# Nanobody recognition of a hotdog fold thioesterase

The target is a hotdog fold thioesterase from Burkholderiales, possibly one domain of the full protein.

Target sequence: MNTEDSNDLQRLAEGCMQLMRARDHTLTRFGITVDAIGPGTARLSMMFDETTANGLGMAHGGFIFLLADCAFAYACNSRNRYAVGQFCNIVYIKAGEKSGRYTATAEERSLTARSGVYDVTVRDEDLQLIAEFRGHSRIVEGTYFPE

Starting nanobody, numbered sequentially along the chain: EVQLQASGGGLVQAGGSLRLSCAASGRTFDIIATAWFRQAPGKEREFVTAITIIGLLTSYTDSVKGRFTISRDNAKNTVYLEMNSLKPEDTAVYYCATSTNTDTHYYRREDYYNYWGQGTQVTVSS

Structure prediction before any mutation:
């Protein structure tokens, strides 16, 4: 891939993220930020505290899942065509501290005409691996920008 | 809020060239698309060209294709219109406009654009 093609794909990913984020009230409600976006990739982060803790005083698995799912969603929607989650799973590797900035990093593993596979890691602010997530996306009708 | 300043108009001979600038200020990070429209005396305002935030999607009305080029300088929040091989029929007030509307498929429509500059006069003499 030449430099111009790489720049074009990157600009497209950024544009798709901007359009998606403009209507994404979940990011605003929970303070989730898009820290990086690229073709098939996304890094998002969220501040965890006592309001996102579970009954054991740890980072709530539901919020870890939400953060991973958001990173998956932005990564799979980075190539102009609308994509939705069809199937996903998460493995919680380590109990997370209730406080600190957690980061989810999504990477595309495969992409066909109609579906994709994405791996997401969730790490705490000390970069400890907290969870592994795999999302399976389905490309649906519609585009962010005219083709 | 977004404020737009259009500039670069003037009087030019047929076959000549001009470069228009559209400088944006205010909340510019929300801008999805920027377009140039023009209004000739006694005519309705018409779409000329547009560029989206990805820079790859550019569009031109047929009468200016191959003669006009739209471009963007993100560092300066400025969009340019290079006008070459100008004709008397290009005489008009040129308006730049921006949109924060994510329904990008409507970018040729006047009502897609929610912020408008004052306009700059281009006069092409024969």
């Amino acid at each position: 891939m030449n430099t111009e093609d790489s720049n074009d794909l990157q600009r497209l990913a950024e544009g798709c993220m901007q359009l998606m984020r403009a209507r994404d009230h979940t990011l605003t409600r929970f303070g989730i930020t898009v820290d990086a976006i690229g073709p098939g990739t996304a890094r998002l982060s969220m501040m965890f505290d006592e309001t996102t803790a579970n009954g054991l005083g740890m980072a709530h698995g539901g919020f870890i899942f939400l953060l991973a799912d958001c990173a998956f969603a932005y990564a799979c929607n980075s190539r102009n065509r609308y994509a939705v989650g069809q199937f996903c799973n998460i493995v919680y590797i380590k109990a997370g501290e209730k406080s600190g900035r957690y980061t989810a990093t999504a990477e595309e593993r495969s992409l066909t005409a109609r579906s994709g596979v994405y791996d997401v890691t969730v790490r705490d602010e000390d970069l400890q691996l907290i969870a592994e997530f795999r999302g399976h996306s389905r490309i649906v009708e519609g585009t962010y920008f005219p083709e | 809020e977004v404020q737009l300043q259009a500039s670069g108009g003037g009087l030019v001979q047929a076959g000549g060239s001009l470069r228009l600038s559209c400088a944006a200020s205010g909340r510019t990070f929300d801008i999805i698309a920027t377009a140039w429209f023009r209004q000739a005396p006694g005519k309705e305002r018409e779409f000329v060209t547009a560029i989206t935030i990805i820079g790859l999607l550019t569009s031109y009305t047929d009468s200016v294709k191959g003669r006009f080029t739209i471009s963007r300088d993100n560092a300066k929040n400025t969009v340019y219109l290079e006008m070459n091989s100008l004709k008397p029929e290009d005489t008009a007030v040129y308006y730049c406009a921006t949109s924060t509307n994510t329904d990008t498929h409507y970018y040729r429509r006047e009502d897609y654009y929610n912020y408008w500059g004052q306009g700059t006069q281009v006069t092409v003499s024969s």

All structures and binding outcomes here are predictions, with no measurements behind them.

## Round 1

The binder receives leucine in place of Ile53, valine in place of Leu56 and leucine in place of Thr104. On the target, Ile53 touches Gly15, Gln18 and Phe145, and Leu56 meets Asp8. Thr104 lies against Leu19 and Phe145 and hydrogen-bonds to the Tyr144 backbone.

This form is predicted to perform worse than the starting design, which remains the baseline. No reliable binding arrangement emerges. Losing the threonine hydroxyl may matter, but the substitutions cannot be judged separately.

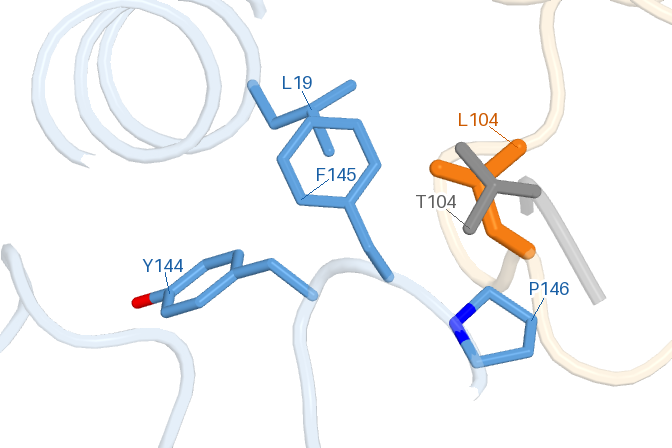
Leucine (orange) in place of binder Thr104 (gray), with target Leu19, Tyr144, Phe145 and Pro146 (blue). In every panel, a dashed line is a polar contact in that particular model; a bond that most other predictions lack is treated as absent in the text.

## Round 2

Methionine goes in place of the binder's Tyr107, a CDR3 residue resting on target Pro146.

The binder's modelled hold loosens, and the baseline stands. The complex is too uncertain to assign contacts. Aromatic rings stack well on proline, and a flexible methionine may be a poor stand-in.

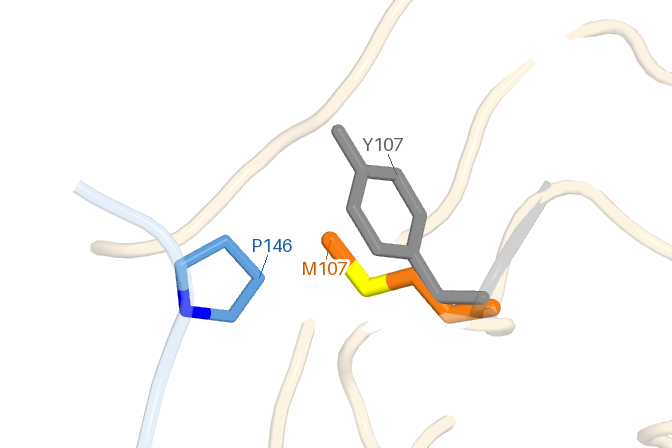
Methionine in place of binder Tyr107, with target Pro146.

## Round 3

Phenylalanine goes in place of Thr52, which touches target Phe145 from the binder's CDR2.

The variant behaves as an improved binder in the prediction and becomes the baseline. Phe52 keeps the Phe145 contact and also reaches target Pro146. Its broad ring probably covers these adjacent nonpolar residues better than a small, polar threonine can.

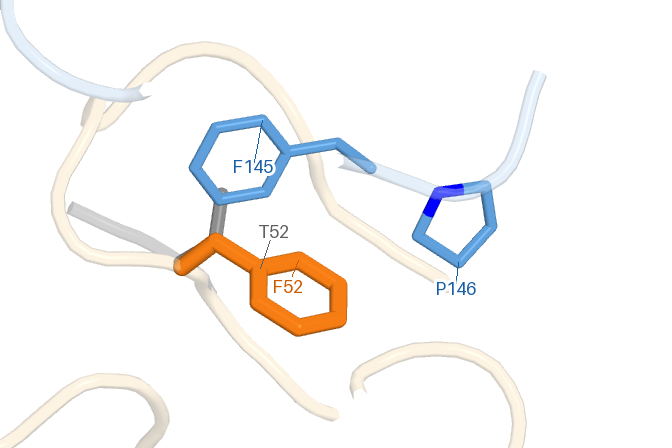
Phenylalanine in place of binder Thr52, with target Phe145 and Pro146.

## Round 4

The binder takes arginine in place of both Ile54 and Thr102, and aspartate in place of Tyr107. On the target, Ile54 contacts Met1, Arg11, Leu12 and Phe145; Thr102 touches Leu19 and hydrogen-bonds to Arg23; and Tyr107 covers Pro146.

Binding is expected to weaken greatly, so the baseline is retained. No dependable placement is found. Charges on largely nonpolar contacts, with arginines near the target's own, are a plausible cause, though no single substitution can be blamed.

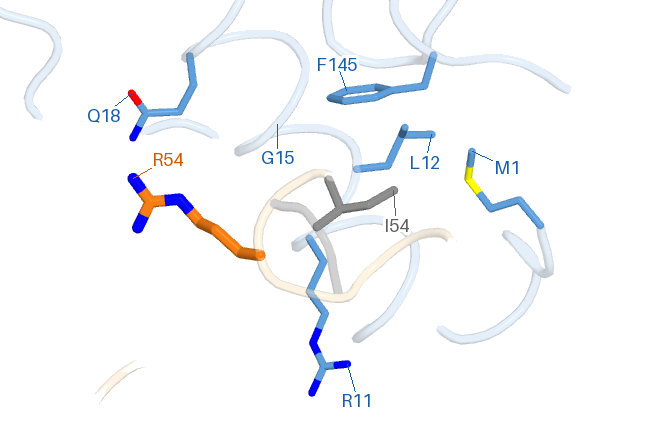
Arginine in place of binder Ile54, overlaid on the earlier design's pose, with target Met1, Arg11, Leu12 and Phe145.

## Round 5

This round puts tyrosine in place of the binder's Phe29, phenylalanine in place of Leu57 and alanine in place of Thr104. Phe29, in CDR1, only grazes target Gln18 and Arg21, while Leu57 meets Met1, Phe145 and Pro146. Thr104 bonds to the target's Tyr144 backbone and touches Phe145.

Against the target, this form is computed to perform far worse than the baseline and is dropped. Its position on the target is unresolved. As in round 1, the Thr104 hydroxyl is gone, but the accompanying substitutions leave its importance unproven.

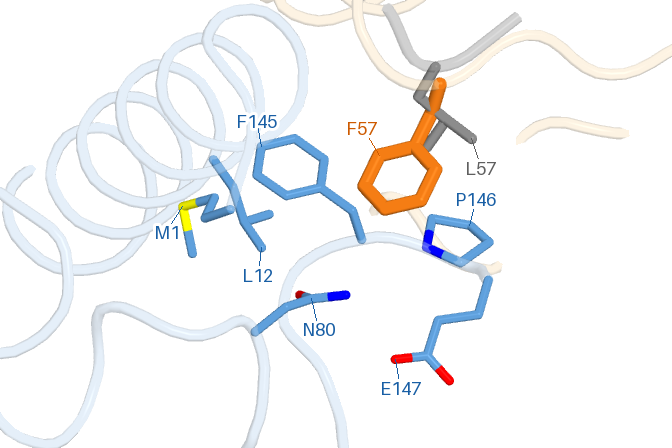
Phenylalanine in place of binder Leu57, with target Met1, Phe145 and Pro146.

## Round 6

The binder's CDR2 receives methionine in place of Ile53, leucine in place of Ile54 and proline in place of Leu57. All three old residues touch target Phe145. Ile54 also meets Met1, Arg11 and Leu12, and Leu57 meets Met1 and Pro146.

The predicted hold tightens greatly, and this design becomes the baseline. Met53 spans target Gly15, Leu19 and Phe145. Leu54 lies against Glu14 and hydrogen-bonds through its backbone to Arg11, while Pro57 touches Met1. The unchanged binder Leu56 leaves target Asp8 for Leu12 and Phe145, and binder Thr104 gains contact with Leu19.

The loop appears to settle with its nonpolar side chains better matched to the target's, perhaps helped by proline's rigidity. This round alone cannot divide the credit.

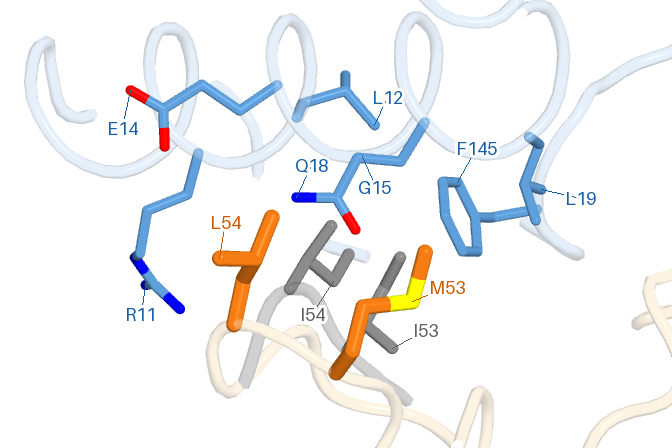
Methionine and leucine in place of binder Ile53 and Ile54, with target Arg11, Glu14, Gly15, Leu19 and Phe145.

## Round 7

Phenylalanine goes in place of the binder's Leu54, which touches target Glu14 and makes a backbone hydrogen bond to Arg11.

The variant is modelled as roughly equivalent to the baseline, which keeps its place. Phe54 preserves the bond and spreads across target Arg11, Glu14, Gly15 and Gln18, and binder Met53 also reaches Gln18. Extra contact with this mostly polar stretch of helix apparently adds little.

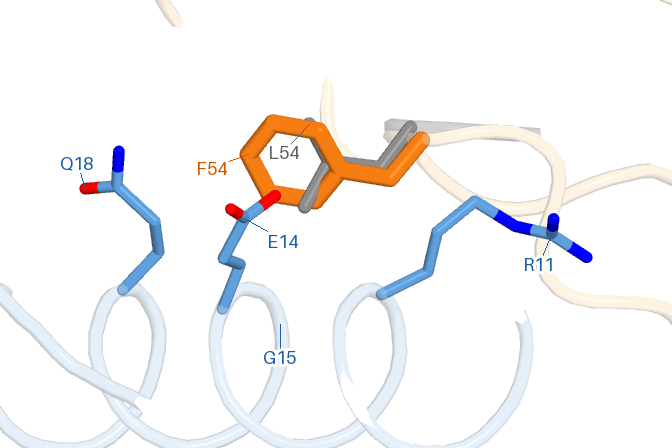
Phenylalanine in place of binder Leu54, with target Arg11, Glu14, Gly15 and Gln18.

## Round 8

Alanine goes in place of the binder's Leu56, which nestles among target Met1, Arg11, Leu12 and Phe145.

Binding is predicted to weaken sharply, and leucine stays. Ala56 reaches only Arg11. Binder Pro57 picks up target Phe145, but Thr104 loses Leu19. A methyl group is probably too small to fill this hydrophobic space.

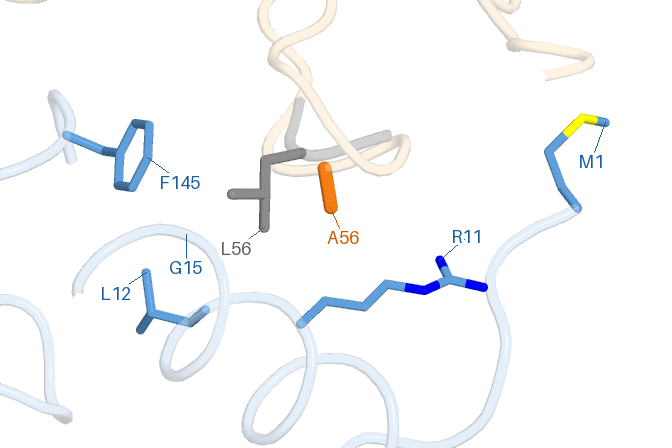
Alanine in place of binder Leu56, with target Met1, Arg11, Leu12 and Phe145.

## Round 9

Arginine goes in place of the binder's Leu54, the residue beside target Glu14 whose backbone bonds to Arg11.

This form performs far worse than the baseline in the model and is set aside. Arg54 merely brushes Arg11 and Glu14, and the hydrogen bond disappears. Repulsion from Arg11 may outweigh any attraction to Glu14, which would fit the tolerance of uncharged leucine and phenylalanine.

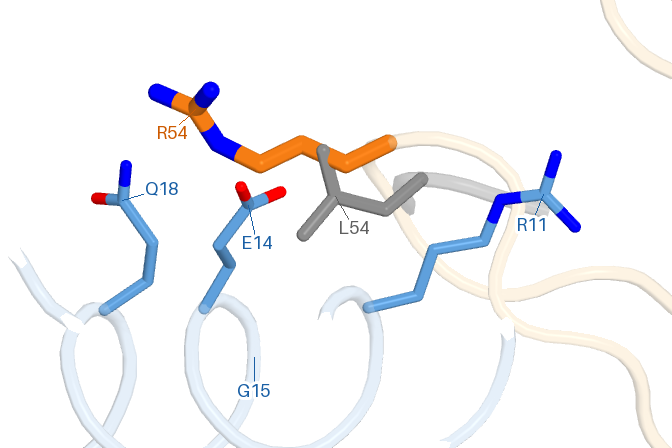
Arginine in place of binder Leu54, with target Arg11 and Glu14.

## Round 10

The binder takes valine in place of Ile32, isoleucine in place of Leu54 and leucine in place of Pro57. Their current partners on the target are Leu19 for Ile32, Arg11 and Glu14 for Leu54, and Met1 for Pro57.

The computed hold loosens greatly, leaving the baseline unchanged. Val32 still touches Leu19, but Ile54 and Leu57 both turn to Phe145, and position 54 loses its bond to Arg11. Binder Leu56 slips from target Leu12 and Phe145 back to Asp8, and Thr104 loses Leu19. Restoring the original residues at 54 and 57 seems to undo the loop arrangement of round 6, although Val32 may contribute.

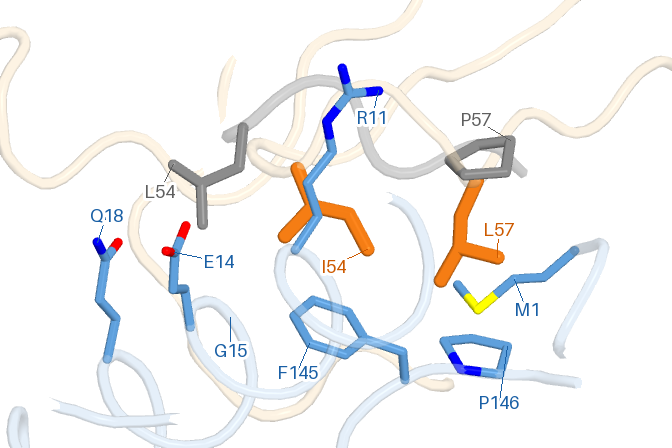
Isoleucine and leucine in place of binder Leu54 and Pro57, with target Met1, Arg11, Glu14 and Phe145.

## Round 11

Isoleucine goes in place of the binder's Gly55, whose backbone hydrogen-bonds to target Arg11.

The variant is predicted to be a severely compromised binder and is not kept. Ile55 loses the bond and touches target Glu14, which binder Leu54 no longer reaches. Glycine permits backbone angles that branched residues resist, and this loop may depend on that freedom.

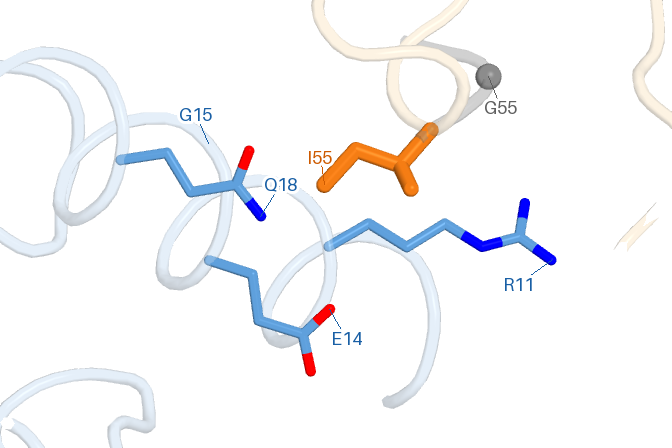
Isoleucine in place of binder Gly55, with target Arg11 and Glu14.

## Round 12

Glutamate goes in place of the binder's Pro57, which rests against target Met1.

Contact with the target is expected to weaken greatly, so proline remains. Glu57 touches Pro146 instead, and binder Thr104 loses target Leu19. The substitution removes a backbone restraint and brings charge to a nonpolar surface, and either could account for the loss.

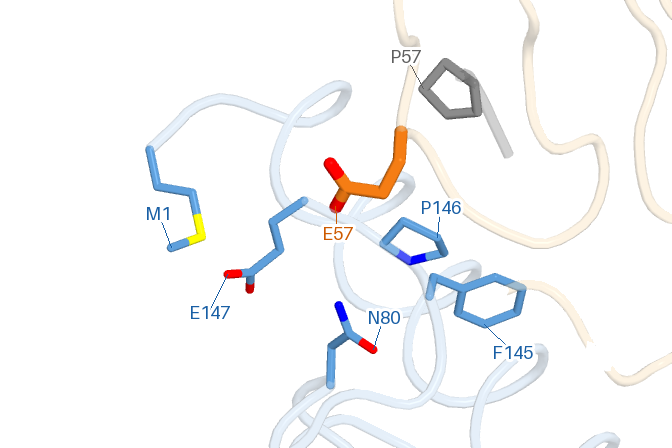
Glutamate in place of binder Pro57, with target Met1 and Pro146.

## Round 13

Isoleucine goes in place of the binder's Met53, which bridges target Gly15, Leu19 and Phe145.

This form is predicted to perform worse than the baseline, and methionine is retained. Ile53 contacts only Gln18 and Phe145. Binder Thr104 loses target Leu19, and His105 loses its hydrogen bond to the Thr143 backbone. This single reversal supports a share for Met53 in the gain of round 6, probably because its long, unbranched chain fits over the small Gly15 to reach Leu19.

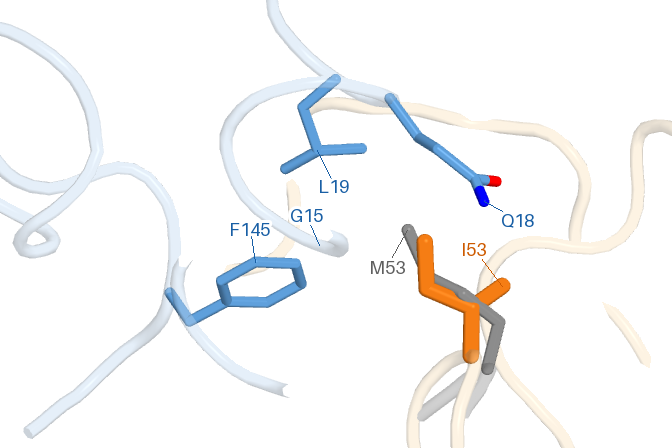
Isoleucine in place of binder Met53, with target Gly15, Gln18, Leu19 and Phe145.

## Round 14

Glutamate goes in place of the binder's Tyr107, whose partner is target Pro146.

The modelled hold loosens markedly, and the baseline stands. Glu107 still touches Pro146, but distant contacts shift. Binder Ile32 loses target Leu19, Leu56 trades Phe145 for Asp8, Met53 gains Gln18, and Pro57 gains Phe145. Together with round 2, this suggests that an aromatic face on Pro146 helps to seat the whole binder.

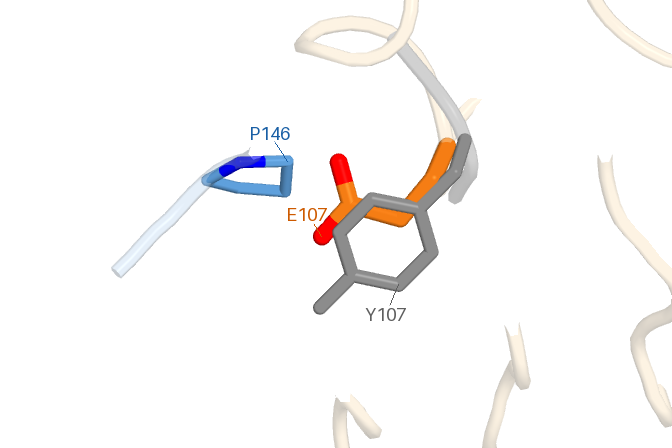
Glutamate in place of binder Tyr107, with target Pro146.

## Round 15

Leucine goes in place of the binder's Phe52, which covers target Phe145 and Pro146.

The variant is computed to be a much poorer binder and is discarded. Leu52 touches only Phe145, while binder Thr104 loses target Leu19 and Met53 gains Gln18. Like the original threonine, leucine misses Pro146, so the ring's reach seems to matter beyond simple hydrophobicity.

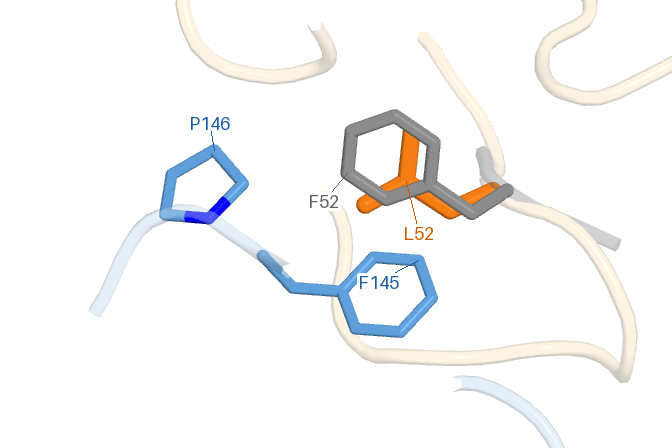
Leucine in place of binder Phe52, with target Phe145 and Pro146.

## Round 16

Phenylalanine goes in place of the binder's Leu56, seated among target Met1, Arg11, Leu12 and Phe145.

Predicted binding weakens greatly, and the baseline keeps leucine. Phe56 retains Met1 and Arg11 but exchanges Leu12 and Phe145 for Asp8, while binder Pro57 gains Phe145. The ring seems too bulky for a space that alanine underfills.

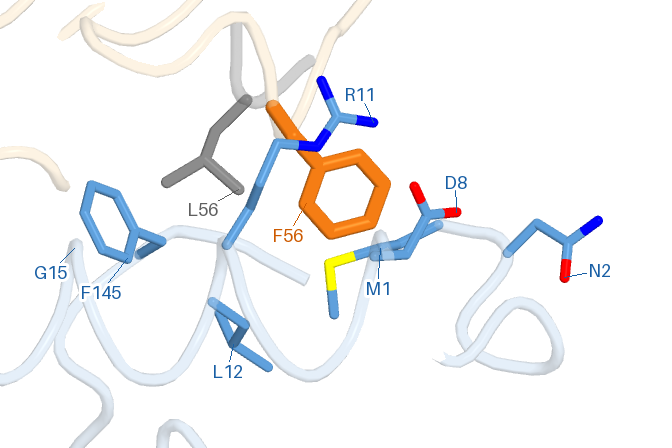
Phenylalanine in place of binder Leu56, with target Met1, Asp8, Arg11, Leu12 and Phe145.

## Round 17

The binder receives tyrosine in place of Leu54, leucine in place of Gly55 and phenylalanine in place of Leu56. The backbones of Leu54 and Gly55 bond to target Arg11, Leu54 touches Glu14, and Leu56 contacts Met1, Arg11, Leu12 and Phe145.

This form is predicted to perform far worse than the baseline and is dropped. Tyr54 meets target Glu14 and Gln18, Leu55 takes over Leu12 and Phe145, and Phe56 keeps only Met1. The bonds to Arg11 vanish, and binder Met53 loses Leu19 and Phe145. The added bulk probably rearranges the loop, consistent with rounds 11 and 16.

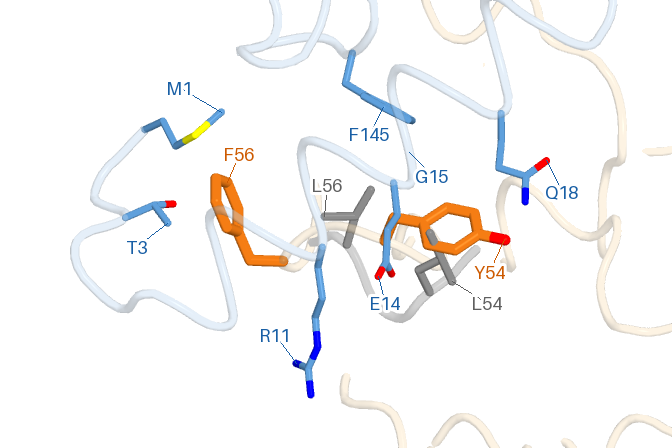
Tyrosine and phenylalanine in place of binder Leu54 and Leu56, with target Met1, Arg11, Glu14 and Gln18.

## What the predictions favor

The best design is that of round 6, carrying Phe52, Met53, Leu54 and Pro57. It is predicted to bind far better than the starting nanobody, with moderate confidence in the modelled interface.

Final sequence: EVQLQASGGGLVQAGGSLRLSCAASGRTFDIIATAWFRQAPGKEREFVTAIFMLGLPTSYTDSVKGRFTISRDNAKNTVYLEMNSLKPEDTAVYYCATSTNTDTHYYRREDYYNYWGQGTQVTVSS

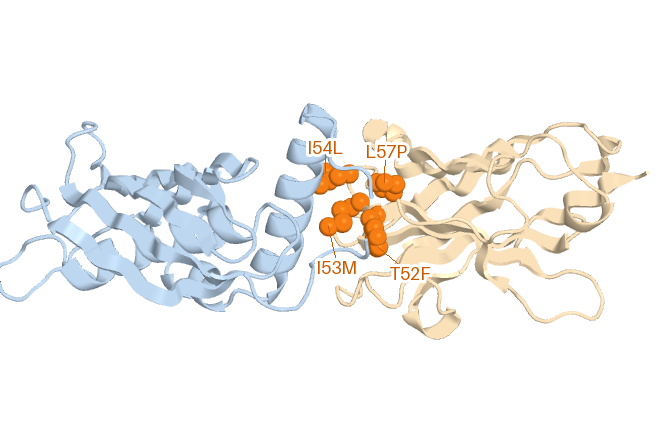
The final complex, with the target pale blue, the binder pale orange and the side chains that differ from the start as orange spheres.

The predictions favor close nonpolar coverage of the target's helical Leu12, Gly15 and Leu19 and its loop residues Phe145 and Pro146. On the binder, that means aromatic rings at 52 and 107, a long, flexible methionine at 53 and a medium-sized leucine at 56. Leucine or phenylalanine at 54, glycine at 55 and proline at 57 accompany the loop shape that offers backbone hydrogen bonds to target Arg11.

Binder Ile32, Thr102 and Thr104 cover target Leu19, and Thr104 and His105 hydrogen-bond to the target's Tyr144 backbone and Thr143, respectively, though none of these positions is tested alone. The models argue against arginine at binder position 54, glutamate at 57 or 107, a bulky residue at 55, a much smaller or larger one at 56, and giving up either ring that meets target Pro146.